Residue swaps in a minibinder against a halobacterial output domain

The target was the halobacterial output domain-containing protein from Halalkalicoccus.

Target sequence: MATDSHSNPIHAPLSEEPVALRYSMDADETACEAVCRAVATVEDCSVLELAPIGEVIDTDSLDALFSPSHRDERYHLTLRYAGYEVVLHGDEITVLPVS

Starting binder sequence: SREISEERRRRIRRIAARLREPGASREEVIAALEEAIEILREADEEEIRVLLRDLRPGLRPVIERVEREGDPEIRKLLRPILKFYFKYPPPPPQ

The predicted pose of the binder on its target:
Amino acid sequence: MATDSHSNPIHAPLSEEPVALRYSMDADETACEAVCRAVATVEDCSVLELAPIGEVIDTDSLDALFSPSHRDERYHLTLRYAGYEVVLHGDEITVLPVS
Amino acid sequence: SREISEERRRRIRRIAARLREPGASREEVIAALEEAIEILREADEEEIRVLLRDLRPGLRPVIERVEREGDPEIRKLLRPILKFYFKYPPPPPQ
């Protein structure tokens, strides 16, 4: 039977994948800042070296959706940024590799 | 739109130089960041891209300082500056 491959769940745990990270946003941190810092951490670079996140999403809109009063799991958003899949939910950001 | 202000560019380059100084005090970093925010908020879109290019060499060590030391006031002041970088494409290197 050739269909029993262990196949490929791509949402790897943070500690086992070089590019995956789980990041908790501080109450004072904007969502854009948190996403950029999380991706920069995975890339081992400065946020200044990343493509501007404004190229993939309106920064004011993202910050408003995930303002501190809106981090009670009301929204779940996934975006592609800098070669990663980035998931925002509540106050948590998950950075996943794109396969 | 207006011509890029040479006065603003000169002030931004001075800020960047101040931020790059090894041993810049916490108070010097804070004052420089406050002045940069003021200049960037008054600039128009074309001017902002040039000013951000001129400021970038000074921001790199500040970002590294915050990552290493976690100073909450410097992080708070850095946030509005980084929001400009998040929004505007970086200019090509010169």
């Amino acid at each position: 039977m050739a269909t029993d491959s262990h196949s490929n769940p791509i949402h790897a745990p943070l500690s086992e994948e070089p590019v995956a990270l789980r990041y908790s946003m501080d109450a004072d941190e904007t969502a854009c800042e948190a996403v950029c810092r999380a991706v920069a951490t995975v890339e081992d670079c400065s946020v200044l070296e990343l493509a501007p996140i404004g190229e993939v999403i309106d920064t004011d809109s993202l910050d408003a959706l995930f303002s501190p009063s809106h981090r009670d799991e009301r929204y779940h958003l996934t975006l592609r940024y800098a070669g990663y899949e980035v998931v925002l939910h509540g106050d948590e950001i998950t950075v996943l590799p794109v396969s | 739109s207006r011509e890029i202000s040479e006065e603003r560019r000169r002030r931004i380059r001075r800020i960047a130089a101040r931020l790059r100084e090894p041993g810049a005090s916490r108070e010097e970093v804070i004052a420089a960041l406050e002045e940069a925010i003021e200049i960037l908020r008054e600039a128009d879109e074309e001017e902002i891209r040039v000013l951000l290019r001129d400021l970038r060499p000074g921001l790199r060590p500040v970002i590294e300082r915050v990552e290493r030391e976690g100073d909450p006031e410097i992080r708070k002041l850095l946030r509005p500056i980084l929001k400009f970088y998040f929004k505007y494409p970086p200019p090509p290197p010169q």

All structures and binding effects described here came from computational prediction, not from laboratory measurement.

Introducing I63V/R75Q/R79K/K83H into the binder decreased its predicted affinity relative to the starting design, the first reference. In that design, binder Ile63 rested against target Leu48, while salt bridges joined binder Arg75 to target Asp26, Arg79 to target Glu33, and Lys83 to target Asp60 and Asp63. The variant could not be placed reliably, perhaps because it offered less positive charge to this acidic surface.

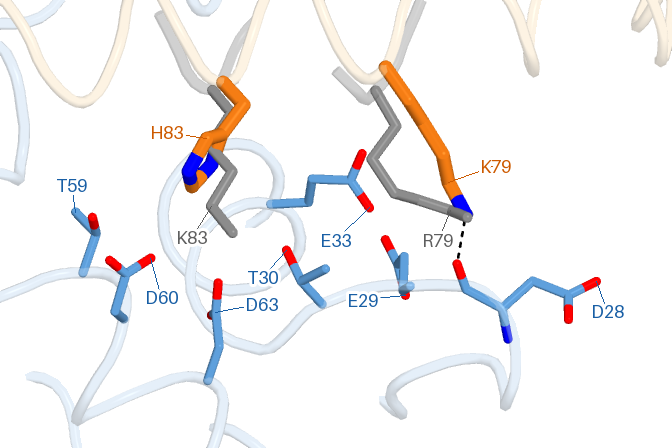
Binder swaps R79K/K83H are shown near target Glu33, Asp60 and Asp63, with old side chains gray, new ones orange and target residues blue. The close-ups each come from a single predicted structure, whose polar contacts are dashed; the text counts only contacts that most of the models share.

With R75E/Y88I, the complex was predicted to form much less readily. Binder Tyr88 had only grazed target Pro52, whereas Arg75 had paired with target Asp26, albeit near the like charge of target Arg37. Glutamate may have repelled Asp26, but the binding geometry was too uncertain to confirm this.

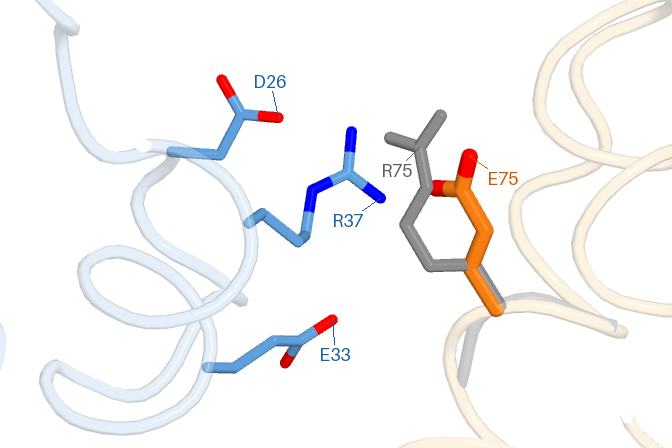
R75E is overlaid on the earlier design's pose beside target Asp26, Glu33 and Arg37.

The net result of I63V/R79S/K83M/F86I was much poorer predicted binding. Binder Phe86 had lain against target Cys32, Glu33, Cys36 and Ile53, with backbone hydrogen bonds to target Ile53 and Gly54. No dependable arrangement emerged, plausibly because this ring was removed along with the salt-bridging charges of binder Arg79 and Lys83.

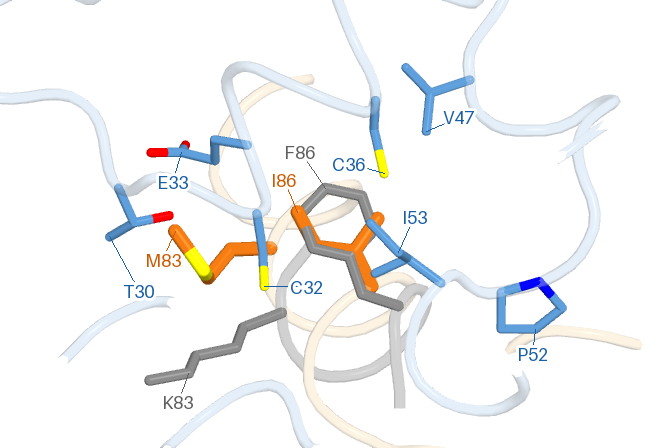
F86I/K83M is shown with target Cys32, Glu33, Cys36 and Ile53.

By the model's reckoning, the L59M/R75P variant was a weaker binder than the reference. Binder Leu59 had contacted target Leu48, and Arg75 target Asp26, but the new contacts were unresolved. Proline cannot form a salt bridge and may also have distorted the binder's fourth helix.

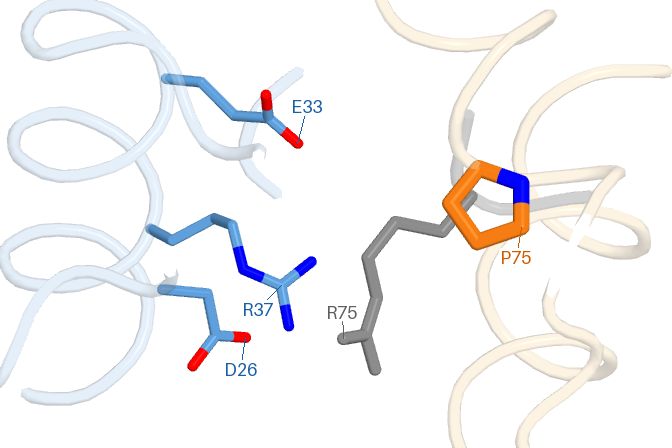
R75P is shown with target Asp26, Glu33 and Arg37.

Introducing R56K/L59A increased predicted affinity, and this variant became the reference. In the binder's third helix, Lys56 kept both the arginine's packing against target Leu48 and its hydrogen bond to that residue's backbone. Ala59 only brushed target Leu48, where leucine had made fuller contact. Less bulk may have let the target side chain settle better, although neither swap was tested alone.

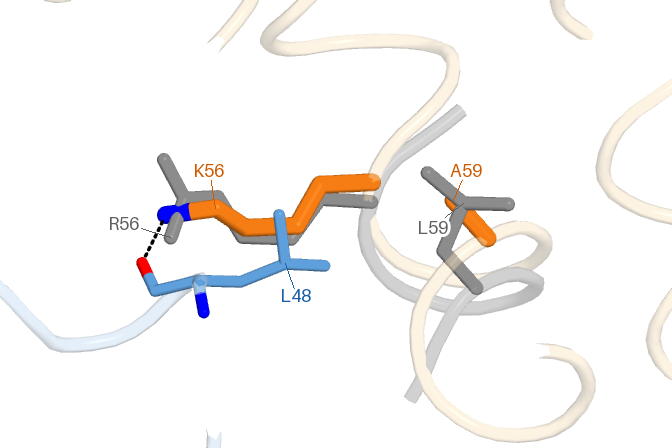
R56K/L59A is shown with target Leu48.

After K56Y/R79K, the complex was expected to form much less readily. Binder Lys56 had bonded to the target Leu48 backbone, while Arg79 had engaged target Thr30, Glu33 and the Asp28 backbone. The variant's placement was uncertain, but a rigid tyrosine and a shorter lysine may have been unable to reproduce these interactions.

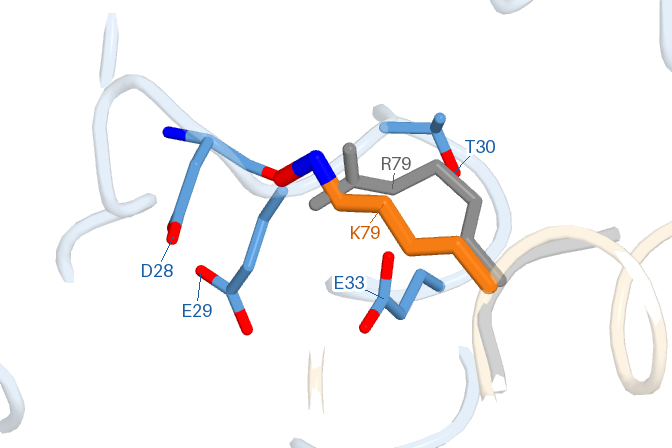
R79K is shown with target Asp28, Thr30 and Glu33.

For E64D/R79Y/Y85F/Y88I, the outcome was much poorer computed binding. Binder Tyr79 formed hydrogen bonds to target Thr30 and Asp63 but gave up the salt bridge to target Glu33. Binder Asp64 lost a faint contact with target Ser46, while Phe85 still met target Leu48 and Ile88 still skimmed target Pro52. New salt bridges from binder Arg75 to target Asp28 and binder Lys87 to target Asp60 evidently did not compensate.

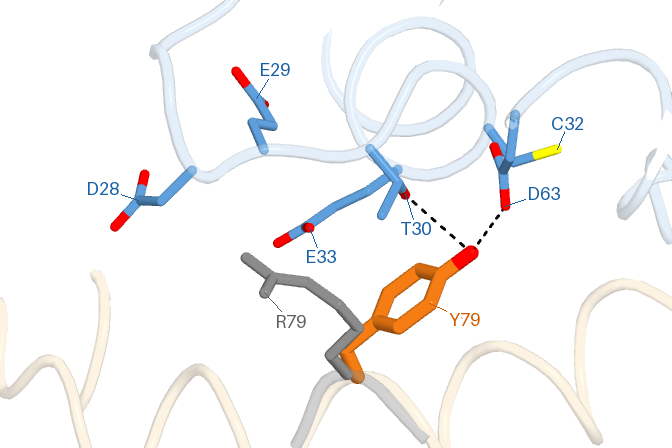
R79Y is shown with target Thr30, Glu33 and Asp63.

The model rated the E38R/P91A variant a stronger binder than the reference, and both swaps were carried forward. Neither binder position, 38 in the second helix or 91 in the terminal loop, contacted the target consistently before or after. The contacts therefore did not explain the gain, though a more positive charge might suit this acidic target.

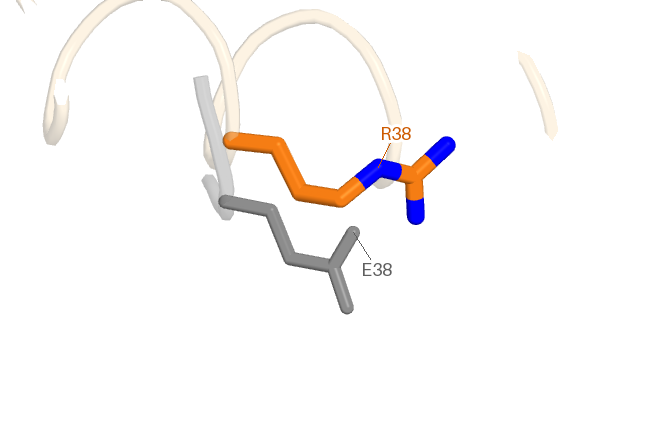
E38R is shown with no target residue close enough to draw.

Introducing A59L/F86L greatly decreased predicted affinity. Binder Ala59 had lightly touched target Leu48, and Phe86 had covered the patch around target Cys36. No reliable placement was found, possibly because leucine could not replace the broad aromatic ring.

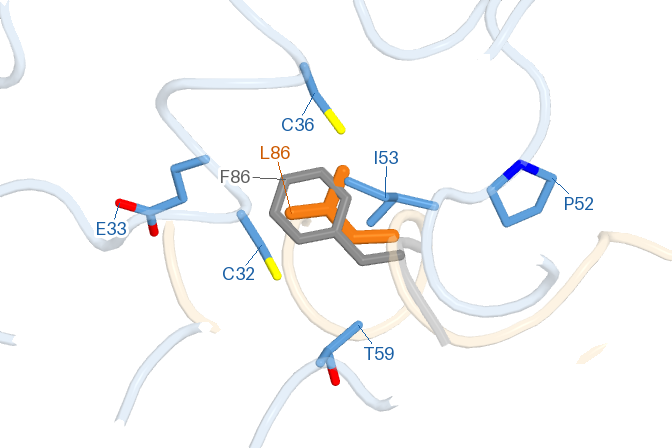
F86L is shown with target Cys32, Glu33, Cys36 and Ile53.

With R18V/A31E/I81V/P89G, the complex was predicted to form more readily, and this variant became the reference. Of these binder positions, only 89 touched the target steadily, and glycine loosened its contact with target Pro52. Elsewhere, binder Phe86 shifted its packing from target Ile53 to Val47, binder Arg79 stopped packing against target Glu33, and binder Arg75 no longer sat near target Arg37. Reduced repulsion or a more flexible loop may have helped, but no single swap could be credited.

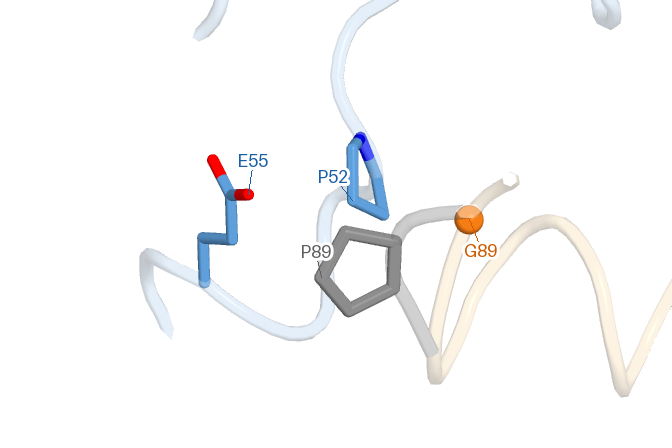
P89G is shown with target Pro52 and Glu55.

The net result of K56R/L82F was much poorer predicted binding. In the reference, binder Lys56 now also formed a salt bridge with target Glu49, which Arg56 lacked despite keeping the Leu48 contacts. Binder Leu82 had touched the target only lightly, whereas Phe82 pressed against target Glu33 and Val47. It may have displaced binder Phe86, which returned to packing against target Ile53 but lost its backbone bond there and its Val47 contact.

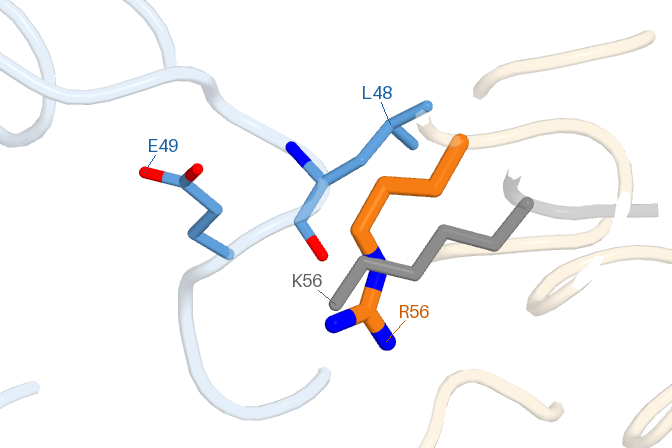
K56R is shown with target Leu48 and Glu49.

By the model's reckoning, K56I/R79A/Y85H/Y88F made a weaker binder than the reference. Binder Ile56 and His85 still contacted target Leu48, while Phe88 lost a slight contact with target Pro52. Isoleucine could not supply the lysine's hydrogen bond or salt bridge, and Ala79 could not pair with target Glu33, suggesting that packing alone was insufficient.

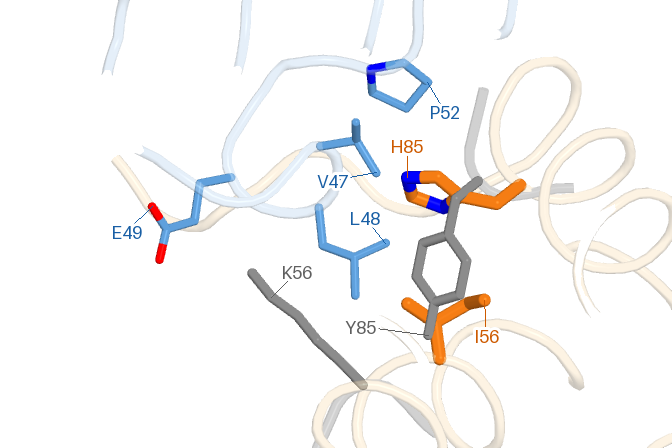
K56I/Y85H is shown with target Val47, Leu48, Glu49 and Pro52.

Introducing K56H/Y85M sharply decreased predicted affinity. Both new side chains lay against target Leu48, but binder His56 bonded to neither its backbone nor target Glu49. This loss, or that of the aromatic ring at binder position 85, probably outweighed new contacts such as those of binder Pro92 with target Leu50 and Ala51.

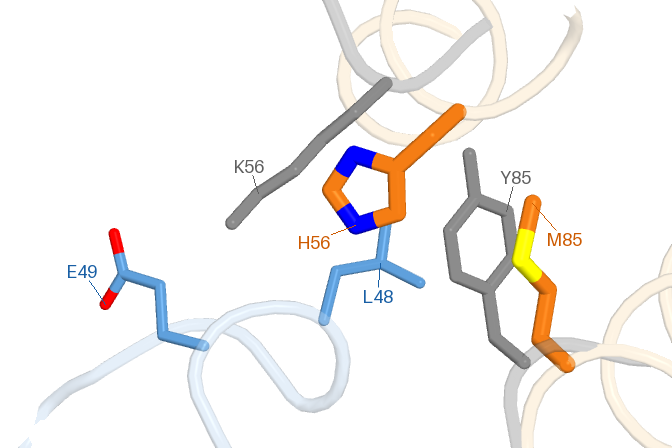
K56H/Y85M is shown with target Leu48 and Glu49.

With I63M/R79Y/L82M/Y88F, the modelled complex formed less readily. Binder Met63 reached target Val47 as well as Leu48, Met82 met target Leu48 more fully, and Phe88 stayed peripheral. Binder Tyr79, however, exchanged the salt bridge to target Glu33 for contact with target Thr30, a likely cost.

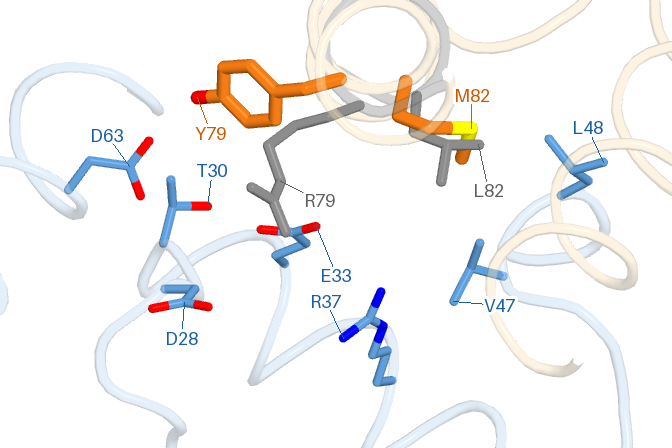
R79Y/L82M is shown with target Thr30, Glu33, Val47 and Leu48.

For K56M/A59M/K87L/G89W, the outcome was much poorer computed binding. The swaps removed the polar bonds of binder Lys56 and the charge of Lys87, and added bulk where binder Ala59 and Gly89 had grazed target Leu48 and Pro52. Either effect could have contributed, but the variant had no trustworthy placement.

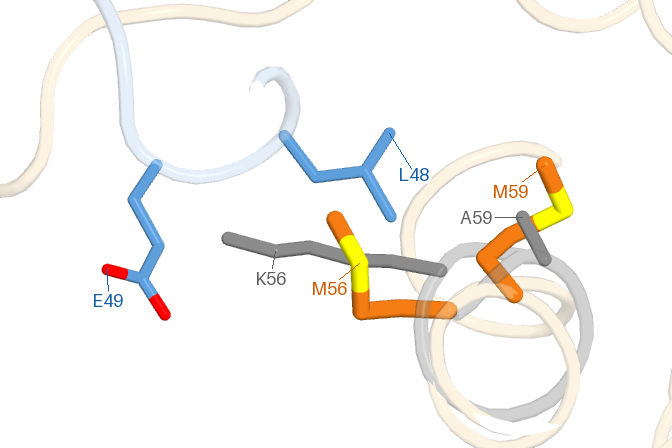
K56M/A59M is shown with target Leu48 and Glu49.

The model rated the A59V/I63R variant a weaker binder than the reference. Binder Val59 contacted target Leu48 more fully than alanine had, and Arg63 kept its Leu48 contact while adding a hydrogen bond to target Ser46. These gains did not explain the decline, though crowding or a charge beside the nonpolar leucine might.

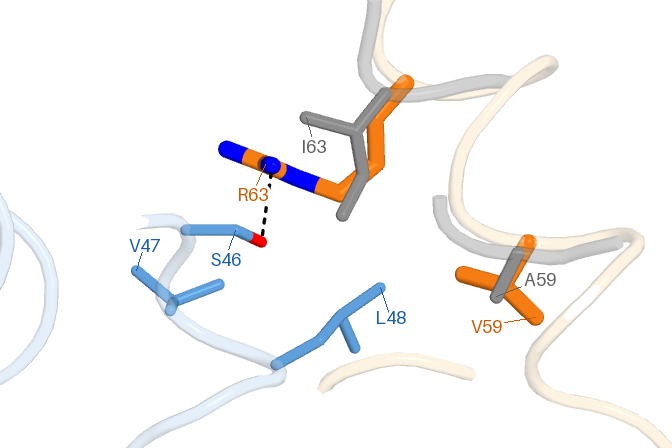
I63R/A59V is shown with target Ser46, Val47 and Leu48.

Introducing K56R/A59L/Y85F/G89P greatly decreased predicted affinity. Binder Leu59 and Phe85 lay against target Leu48, and Pro89 met target Glu55. Binder Arg56 kept the hydrogen bond to the target Leu48 backbone but lost its packing there and the Glu49 salt bridge, again suggesting that lysine fitted better.

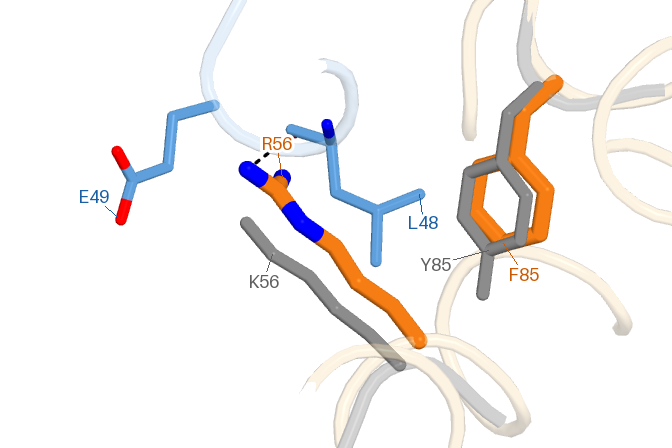
K56R/Y85F is shown with target Leu48 and Glu49.

The best design carried R18V/A31E/E38R/R56K/L59A/I81V/P89G/P91A. It had a confidently modelled interface and was predicted to bind far better than the starting design.

Final binder sequence: SREISEERRRRIRRIAAVLREPGASREEVIEALEEAIRILREADEEEIRVLLRDLKPGARPVIERVEREGDPEIRKLLRPVLKFYFKYGPAPPQ

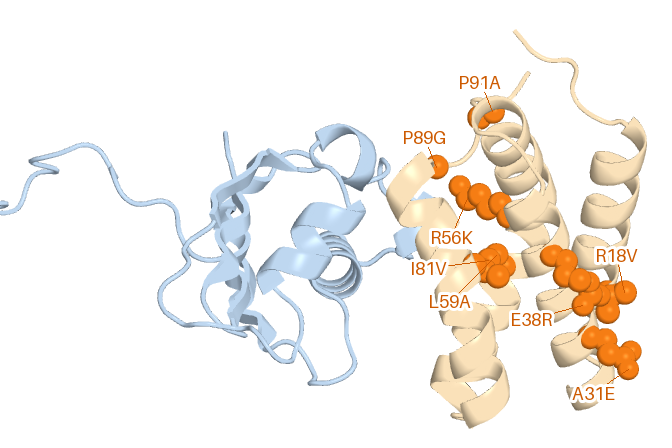
The final complex is shown with the target pale blue, the binder pale orange and side chains that differ from the start as orange spheres.

Overall, the predictions favored surrounding target Leu48 with binder Lys56, a nonpolar Ile63 and an aromatic Tyr85, with a small alanine at 59. They favored positive side chains opposite target acids, with binder Lys56 and Arg60 facing Glu49 and binder Arg79 facing Glu33. They also favored binder Phe86, with its ring against target Glu33, Cys36 and Val47 and its backbone bonded to target Ile53 and Gly54. The changes to avoid were replacing binder Lys56, Ile63, Arg79, Tyr85 or Phe86 and enlarging Ala59, although each preference was inferred from swaps made in combination.